The target is the tail tube protein of Escherichia phage Mu: AGNQRQGVAFIRVNGMELESMEGASFTPSGITREEVTGSRVYGWKGKPRAAKVECKIPGGGPIGLDEIIDWENITVEFQADTGETWMLANAWQADEPKNDGGEISLVLMAKQSKRIA

The starting binder is a nanobody: DVQLVESGGGLVQPGGSLRLSCAASGFDLDFLSMGWFRQAPGKEREFIGAINYDGSKTYYAVSEKGRFTISRDNSKNTLYLQMNSLRPEDTAVYYCAAREGPYGLDKEEKYKYWGQGTLVTVSS

In silico complex, binder last:
């Protein structure tokens, strides 16, 4: 659900749990619908959408910018506060990371996500 | 999968301007970094510049010296290259390309998806 409750979510990269700060979000992979129109509506067509995990981690924590630079083919697990767990295989950090005010913003993406629990 | 098609190439006089477009289909571009490359006759393909997945950061080869501007419009699934003050040595086939992640944007071997190119000829 697009339930923006700001609940606690657990995020792992290659099995290592991140110290994710409040406000983490997850967008599962799927199909973005586009309306197919002309002189009348013919229906919908699907356009593939990548999975995305957004979060912030402490800049002084165990994970530094030099490690995140190497995140090009990683496994990301996202455990929602609702109990479901998702896996992003072959994921990558999509933005250039920086330590901004003691926080590092992460944008972890993969072509697909899979519910594993 | 992602398919890229360049357009906007053609003949232009020295000192002129040209805007290239790269339309994507088959997938949203909003998760990909994008780059522009060119290959002049008899030369190796060279990096022009790149733009990150959401368009917030751009990167240019040093040789550009501010003549070219890269932008993207993710709502239209399109990448752009604005070229100003064109010179005969800018004559080349121009390619758009896409890849995952933000590192080594000048490394053509890291780009996963490529267009077929559009020819730009700068001549009197």
């Amino acid at each position: 659900a697009g339930n923006q409750r700001q609940g606690v979510a657990f995020i792992r990269v290659n099995g290592m749990e991140l110290e994710s700060m409040e406000g983490a979000s997850f967008t599962p992979s799927g199909i973005t619908r586009e309306e197919v129109t002309g002189s009348r509506v013919y229906g919908w067509k699907g356009k593939p959408r990548a999975a995305k995990v957004e979060c912030k981690i402490p800049g002084g924590g165990p994970i530094g910018l030099d490690e995140i630079i190497d995140w090009e083919n990683i496994t990301v697990e996202f455990q929602a506060d609702t109990g479901e767990t998702w896996m992003l295989a072959n994921a990558w950090q999509a933005d250039e990371p920086k330590n901004d005010g003691g926080e590092i913003s992460l944008v972890l993406m993969a072509k697909q996500s899979k519910r594993i629990a | 999968d992602v398919q890229l098609v360049e357009s906007g190439g053609g003949l232009v006089q020295p000192g002129g301007s040209l805007r290239l477009s790269c339309a994507a289909s088959g997938f949203d571009l909003d998760f990909l970094s994008m780059g522009w490359f060119r290959q002049a006759p008899g030369k190796e393909r060279e990096f022009i510049g790149a733009i990150n997945y959401d368009g917030s950061k751009t990167y240019y080869a040093v040789s550009e010296k501010g003549r070219f501007t890269i932008s993207r419009d993710n709502s239209k699934n399109t990448l752009y290259l604005q070229m100003n003050s064109l010179r005969p040595e800018d004559t080349a086939v121009y390619y758009c390309a896409a890849r995952e992640g933000p590192y080594g944007l000048d490394k053509e071997e890291k780009y996963k998806y490529w267009g077929q190119g559009t020819l730009v000829t700068v001549s009197s």

The site of interest spans helix, strand and loop. It offers nonpolar surface at target residues P48, I69, W92 and M109, acidic side chains including D70, D95 and E96, and basic ones including K47, R49 and K111.

Every complex here is modelled and every binding outcome predicted, with nothing measured. Each mutant is built on the best design so far, called the reference, and compared with it. Numbering runs sequentially along each chain and follows no antibody scheme.

## Mutant 1: G26I

G26I puts a branched side chain on a CDR1 glycine. The starting nanobody has no reliable placement on the target, so the glycine's contacts are unknown. Set against the reference, the mutant is predicted to be an equivalent binder. It cannot be placed either, and G26 stays.

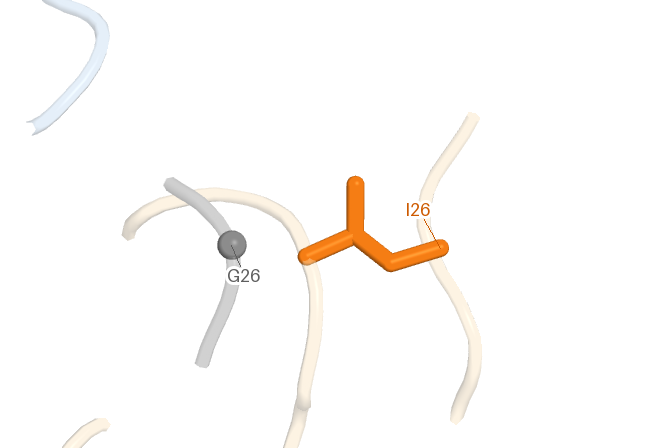
G26I in close-up, with the old residue gray and the new one orange; target residues, blue in close-ups, are too distant to appear here. In every panel, a dashed line is a polar contact in that particular model; the text counts only contacts that most of the models share.

## Mutant 2: F27W, D30L, K57G

F27W and D30L change CDR1 and K57G changes CDR2, all at positions with no known partners yet. Together they are predicted to reduce affinity. With still no dependable pose, contacts cannot explain the drop, and the starting design remains the reference.

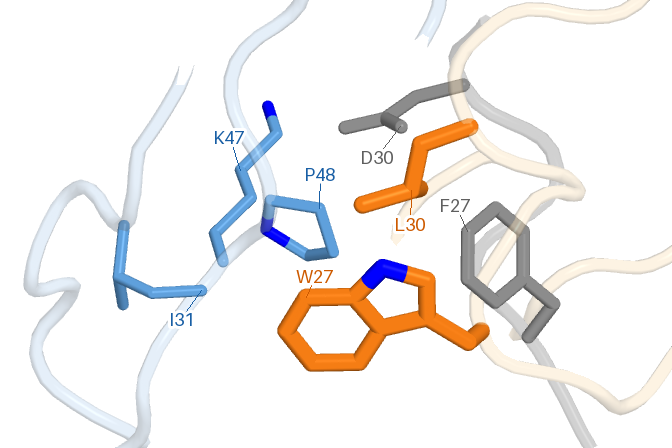
F27W and D30L near target I31, K47 and P48, with the old binder laid onto the new pose.

## Mutant 3: Y103R

Y103R replaces a CDR3 tyrosine, its contacts likewise unknown, with arginine. With this substitution, the nanobody is expected to bind better.

A credible pose now emerges, in which R103 lies against target I69 and forms a salt bridge with target D70. Arginine probably suits this helix because it pairs a nonpolar stem with a positive tip. This mutant becomes the reference.

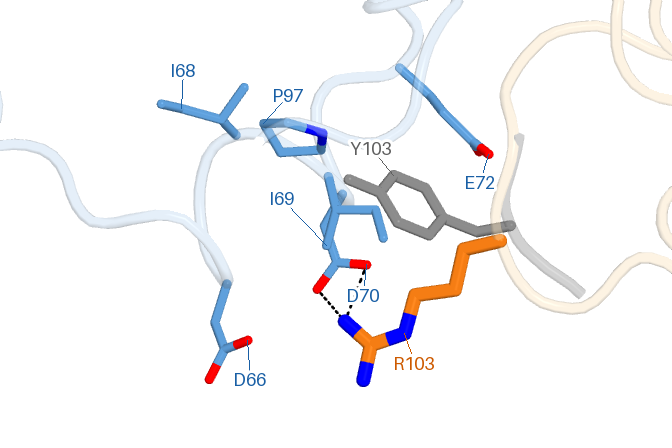
Y103R beside target D66, I69, D70 and E72.

## Mutant 4: F31Y, K57R, P102S

Binder F31, in CDR1, rests on target A50, W92 and M109. K57 forms a salt bridge with target E96, and P102, in CDR3, lies along target A94, D95 and E96. Following F31Y, K57R and P102S, predicted affinity is maintained.

S102 hydrogen-bonds to the target backbone at D95 and E96, R57 pairs with target D95, and Y31 trades target M109 for K111. These polar gains may be offset, since R57 nears the target's positive K98 and binder F27 leaves target P48 and K111. The reference stands.

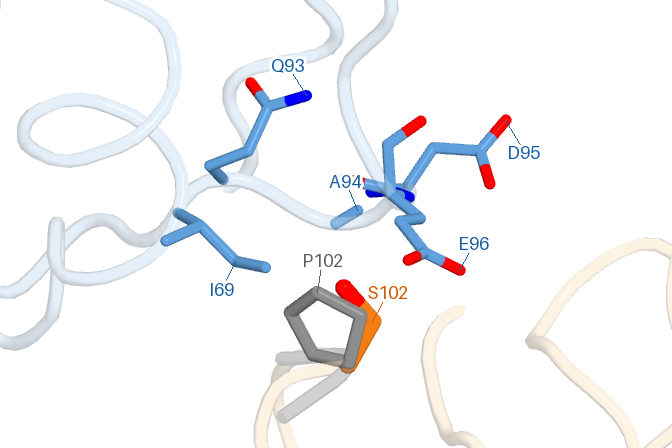
P102S beside target A94, D95 and E96.

## Mutant 5: K57R, E100K, P102A

K57R and P102A alter the residues facing target A94 to E96, while E100K reverses the charge of a CDR3 residue resting on target W92. This mutant is a weaker predicted binder than the reference and is dropped. It no longer settles into a reliable pose, so no contact or single substitution can be blamed.

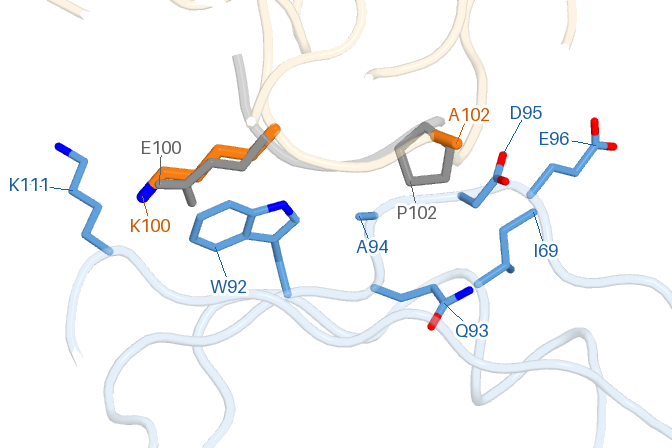
P102A and E100K with target W92, D95, E96 and K111.

## Mutant 6: F27W, K57R, P102A

K57R and P102A now come with F27W, which enlarges a ring touching target P48 and K111. Compared with the reference, the trio is predicted to enhance affinity.

W27 keeps both partners. R57 forms salt bridges with target D95 and E96 and hydrogen-bonds to the latter's backbone. A102 touches target D95, binder N52 gains a hydrogen bond to it, and binder Y53 reaches target V107. A broader ring and fuller pairing with the acidic loop may both help. All three substitutions carry forward.

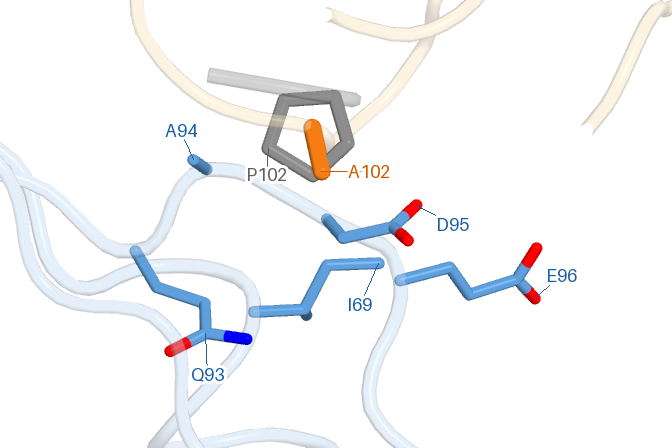
P102A beside target A94, D95 and E96.

## Mutant 7: D28A

D28A trims a CDR1 aspartate that hydrogen-bonds to target T32 and touches target K47. With this change, the nanobody is predicted to bind about equally well.

A28 makes a backbone-to-backbone hydrogen bond with target P48, and binder framework residue N77 takes up the contact with K47. It looks like an even trade, and the reference keeps D28.

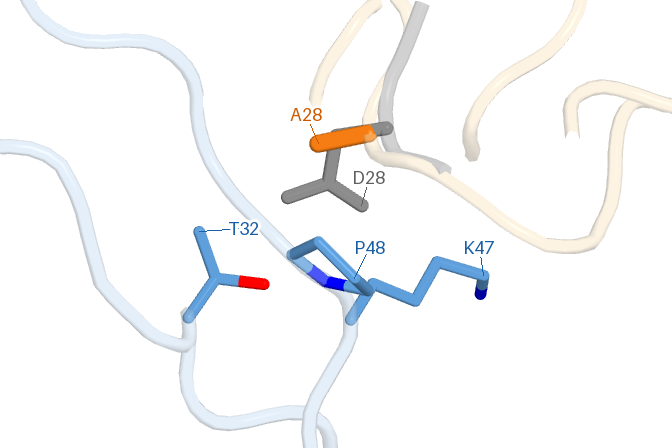
D28A among target T32, K47 and P48.

## Mutant 8: W27F

W27F restores phenylalanine where tryptophan meets target P48 and K111. Predicted affinity decreases relative to the reference.

The smaller ring holds P48 but loses K111. Binder F31 also leaves K111, and R57 loses its salt bridge to target E96. This lone reversion suggests that tryptophan contributes to the gain in mutant 6, probably by spanning more surface. W27 stays.

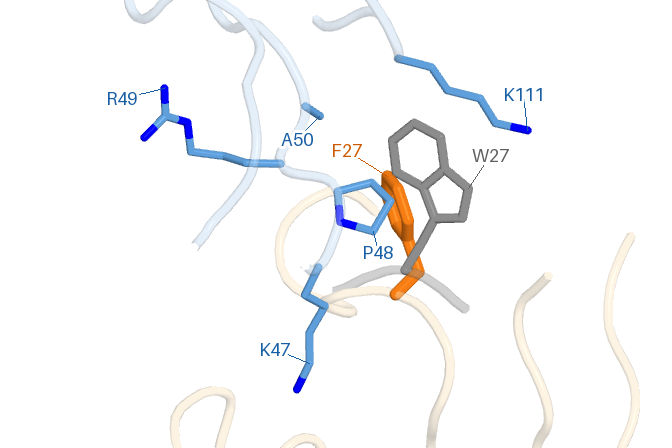
W27F near target P48, R49 and K111.

## Mutant 9: D28Q, S33F, R103L

D28Q changes the aspartate next to target T32 and K47, and S33F enlarges a CDR1 serine that grazes target A94. R103L removes the arginine on target I69 and D70. The mutant is predicted to be a far weaker binder than the reference.

L103 still touches I69 but cannot form the salt bridge to D70. Q28 keeps only K47, and F33 presses against target A94 and D95. The lost charge pair is a plausible cause, though the substitutions are not tested separately. None is kept.

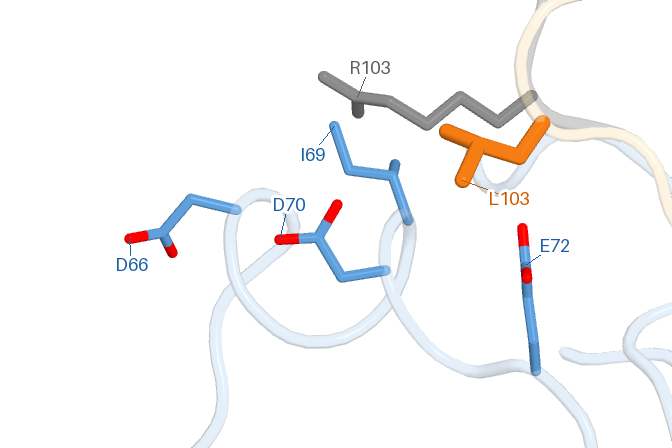
R103L beside target D66, I69, D70 and E72.

## Mutant 10: E100F

E100F swaps the glutamate on target W92 for an aromatic ring. Compared with the reference, it is predicted to reduce affinity.

F100 touches target W92 and K111, but binder F31 loses K111 and binder R99 loses a salt bridge with target E72. The ring may displace its neighbors more than it adds to the interface. The reference is unchanged.

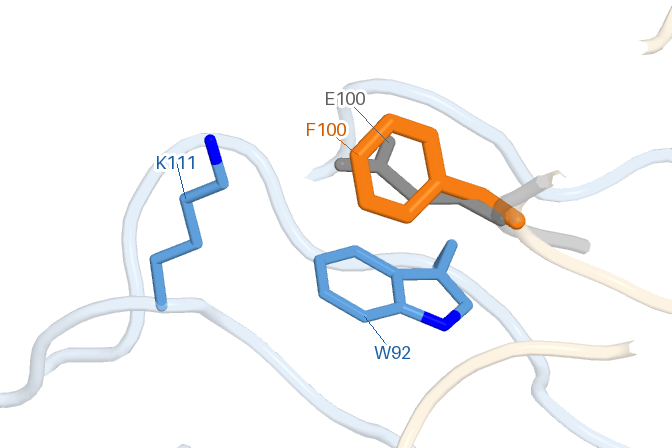
E100F with target W92 and K111.

## Mutant 11: W27V, D28M, Y53N, A102F

W27V and D28M alter the CDR1 stretch touching target T32, K47, P48 and K111. Y53N removes a CDR2 ring lying on target A94, D95, V107 and M109, and A102F adds bulk beside D95. With all four made, the nanobody is expected to bind far worse.

No trustworthy pose remains, and the set is discarded. Losing two broad aromatic contacts while crowding the acidic loop could explain this, but the individual effects are unknown.

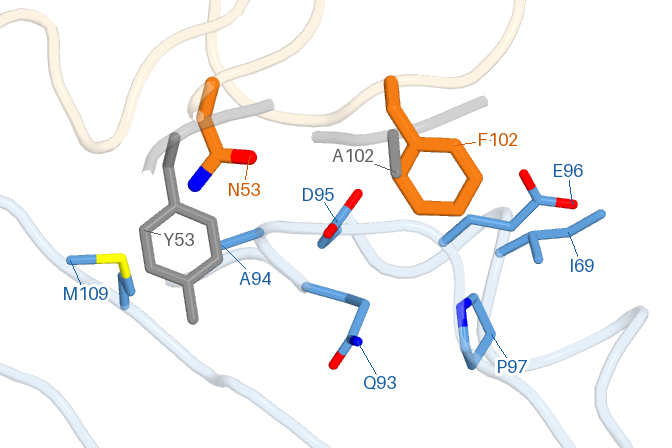
A102F and Y53N near target A94, D95, E96 and M109.

## Mutant 12: D28G, S33A, E100Y

D28G removes the side chain by target T32 and K47, S33A trims the serine near target A94, and E100Y replaces the glutamate on target W92. Computed affinity falls relative to the reference.

The pose shifts. Y100 stays on W92, while G28 and A33 make no lasting contact. Binder D30 gains a salt bridge with target K47, but binder N52 and Y53 let go of target D95 and A94, respectively. As in mutant 10, a ring at position 100 may disturb the fit, though here it is not isolated. The reference holds.

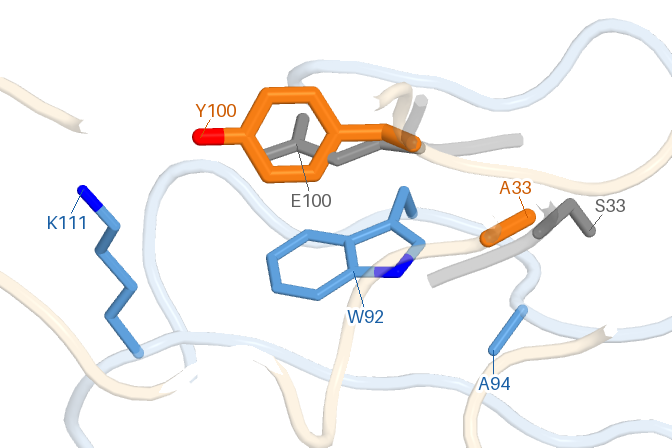
E100Y and S33A with target W92, A94 and K111.

## Mutant 13: D28A, L29I, S33A, E100K

D28A, S33A and E100K revisit the same positions, by target T32 and K47, A94, and W92. L29I changes a CDR1 residue with no steady partner. Set against the reference, this mutant is a stronger predicted binder and takes its place.

A28 bonds to the backbone of target P48 and touches target R49, while binder N77 meets target K47. K100 lies on target W92, and neither I29 nor A33 holds a steady contact. Binder R99 loses target E72 here too, so that salt bridge seems dispensable.

The contacts do not clearly explain the gain. D28A alone is neutral and E100K is part of the unfavorable mutant 5, so the benefit may depend on the combination.

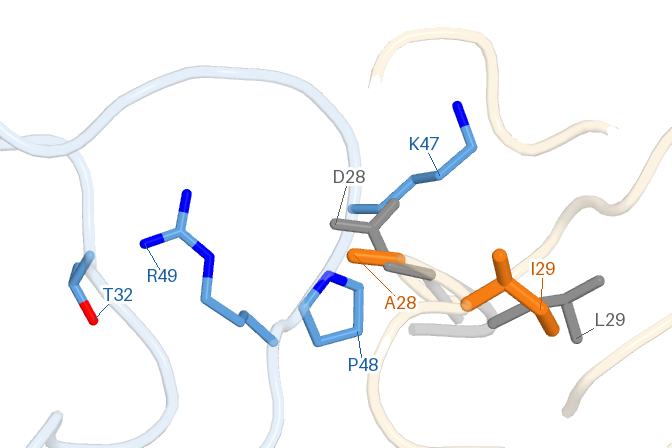
D28A and L29I near target T32, K47, P48 and R49.

## Mutant 14: W27Y, N52K, K100I, R103N

W27Y shrinks the ring on target P48, R49 and K111, and N52K replaces a CDR2 hydrogen-bond partner of target D95. K100I changes the residue on target W92, and R103N shortens the one on target I69 and D70. Together they are predicted to reduce affinity.

The binder's new K52 forms a salt bridge with D95, but R57 loses its own. I100 touches target E72 and W92, Y27 misses R49, and N103 offers D70 a hydrogen bond in place of a salt bridge. The losses probably outweigh the gains, and none of the four is kept.

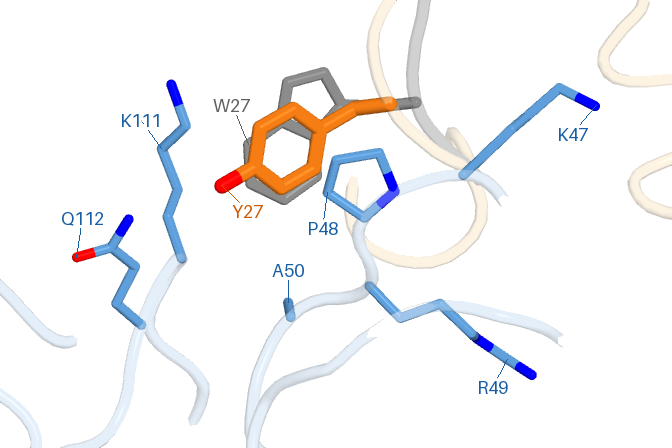
W27Y near target P48, R49 and K111.

## The final design

Mutant 13 is the best overall, predicted to bind far better than the start, though its modelled interface carries only moderate confidence. It combines F27W, D28A, L29I, S33A, K57R, E100K, P102A and Y103R.

Final sequence: DVQLVESGGGLVQPGGSLRLSCAASGWAIDFLAMGWFRQAPGKEREFIGAINYDGSRTYYAVSEKGRFTISRDNSKNTLYLQMNSLRPEDTAVYYCAARKGARGLDKEEKYKYWGQGTLVTVSS

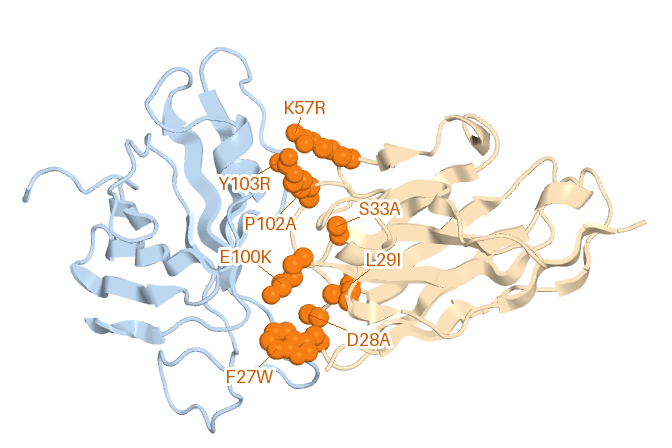
The final complex, with the target pale blue, the binder pale orange and side chains that differ from the start as orange spheres.

## What this target wants

The predictions most clearly favor arginine at binder position 103, against target I69 and D70, and tryptophan at 27, across target P48 and K111. Each is supported by a single-substitution mutant. The binder's aromatic F31 and Y53 cover the nonpolar surface around target W92 and M109.

At the target's acidic D95 and E96, the favored designs present N52, R57 and a small alanine at 102. Alanine at binder position 28 and lysine at 100 also fit, although these choices show a benefit only in combination.

The predictions argue against phenylalanine at 27 and an aromatic ring at 100. Less certainly, because the changes come in groups, they also discourage removing the positive charge at 103, losing the ring at 53, or adding bulk at 33 and 102.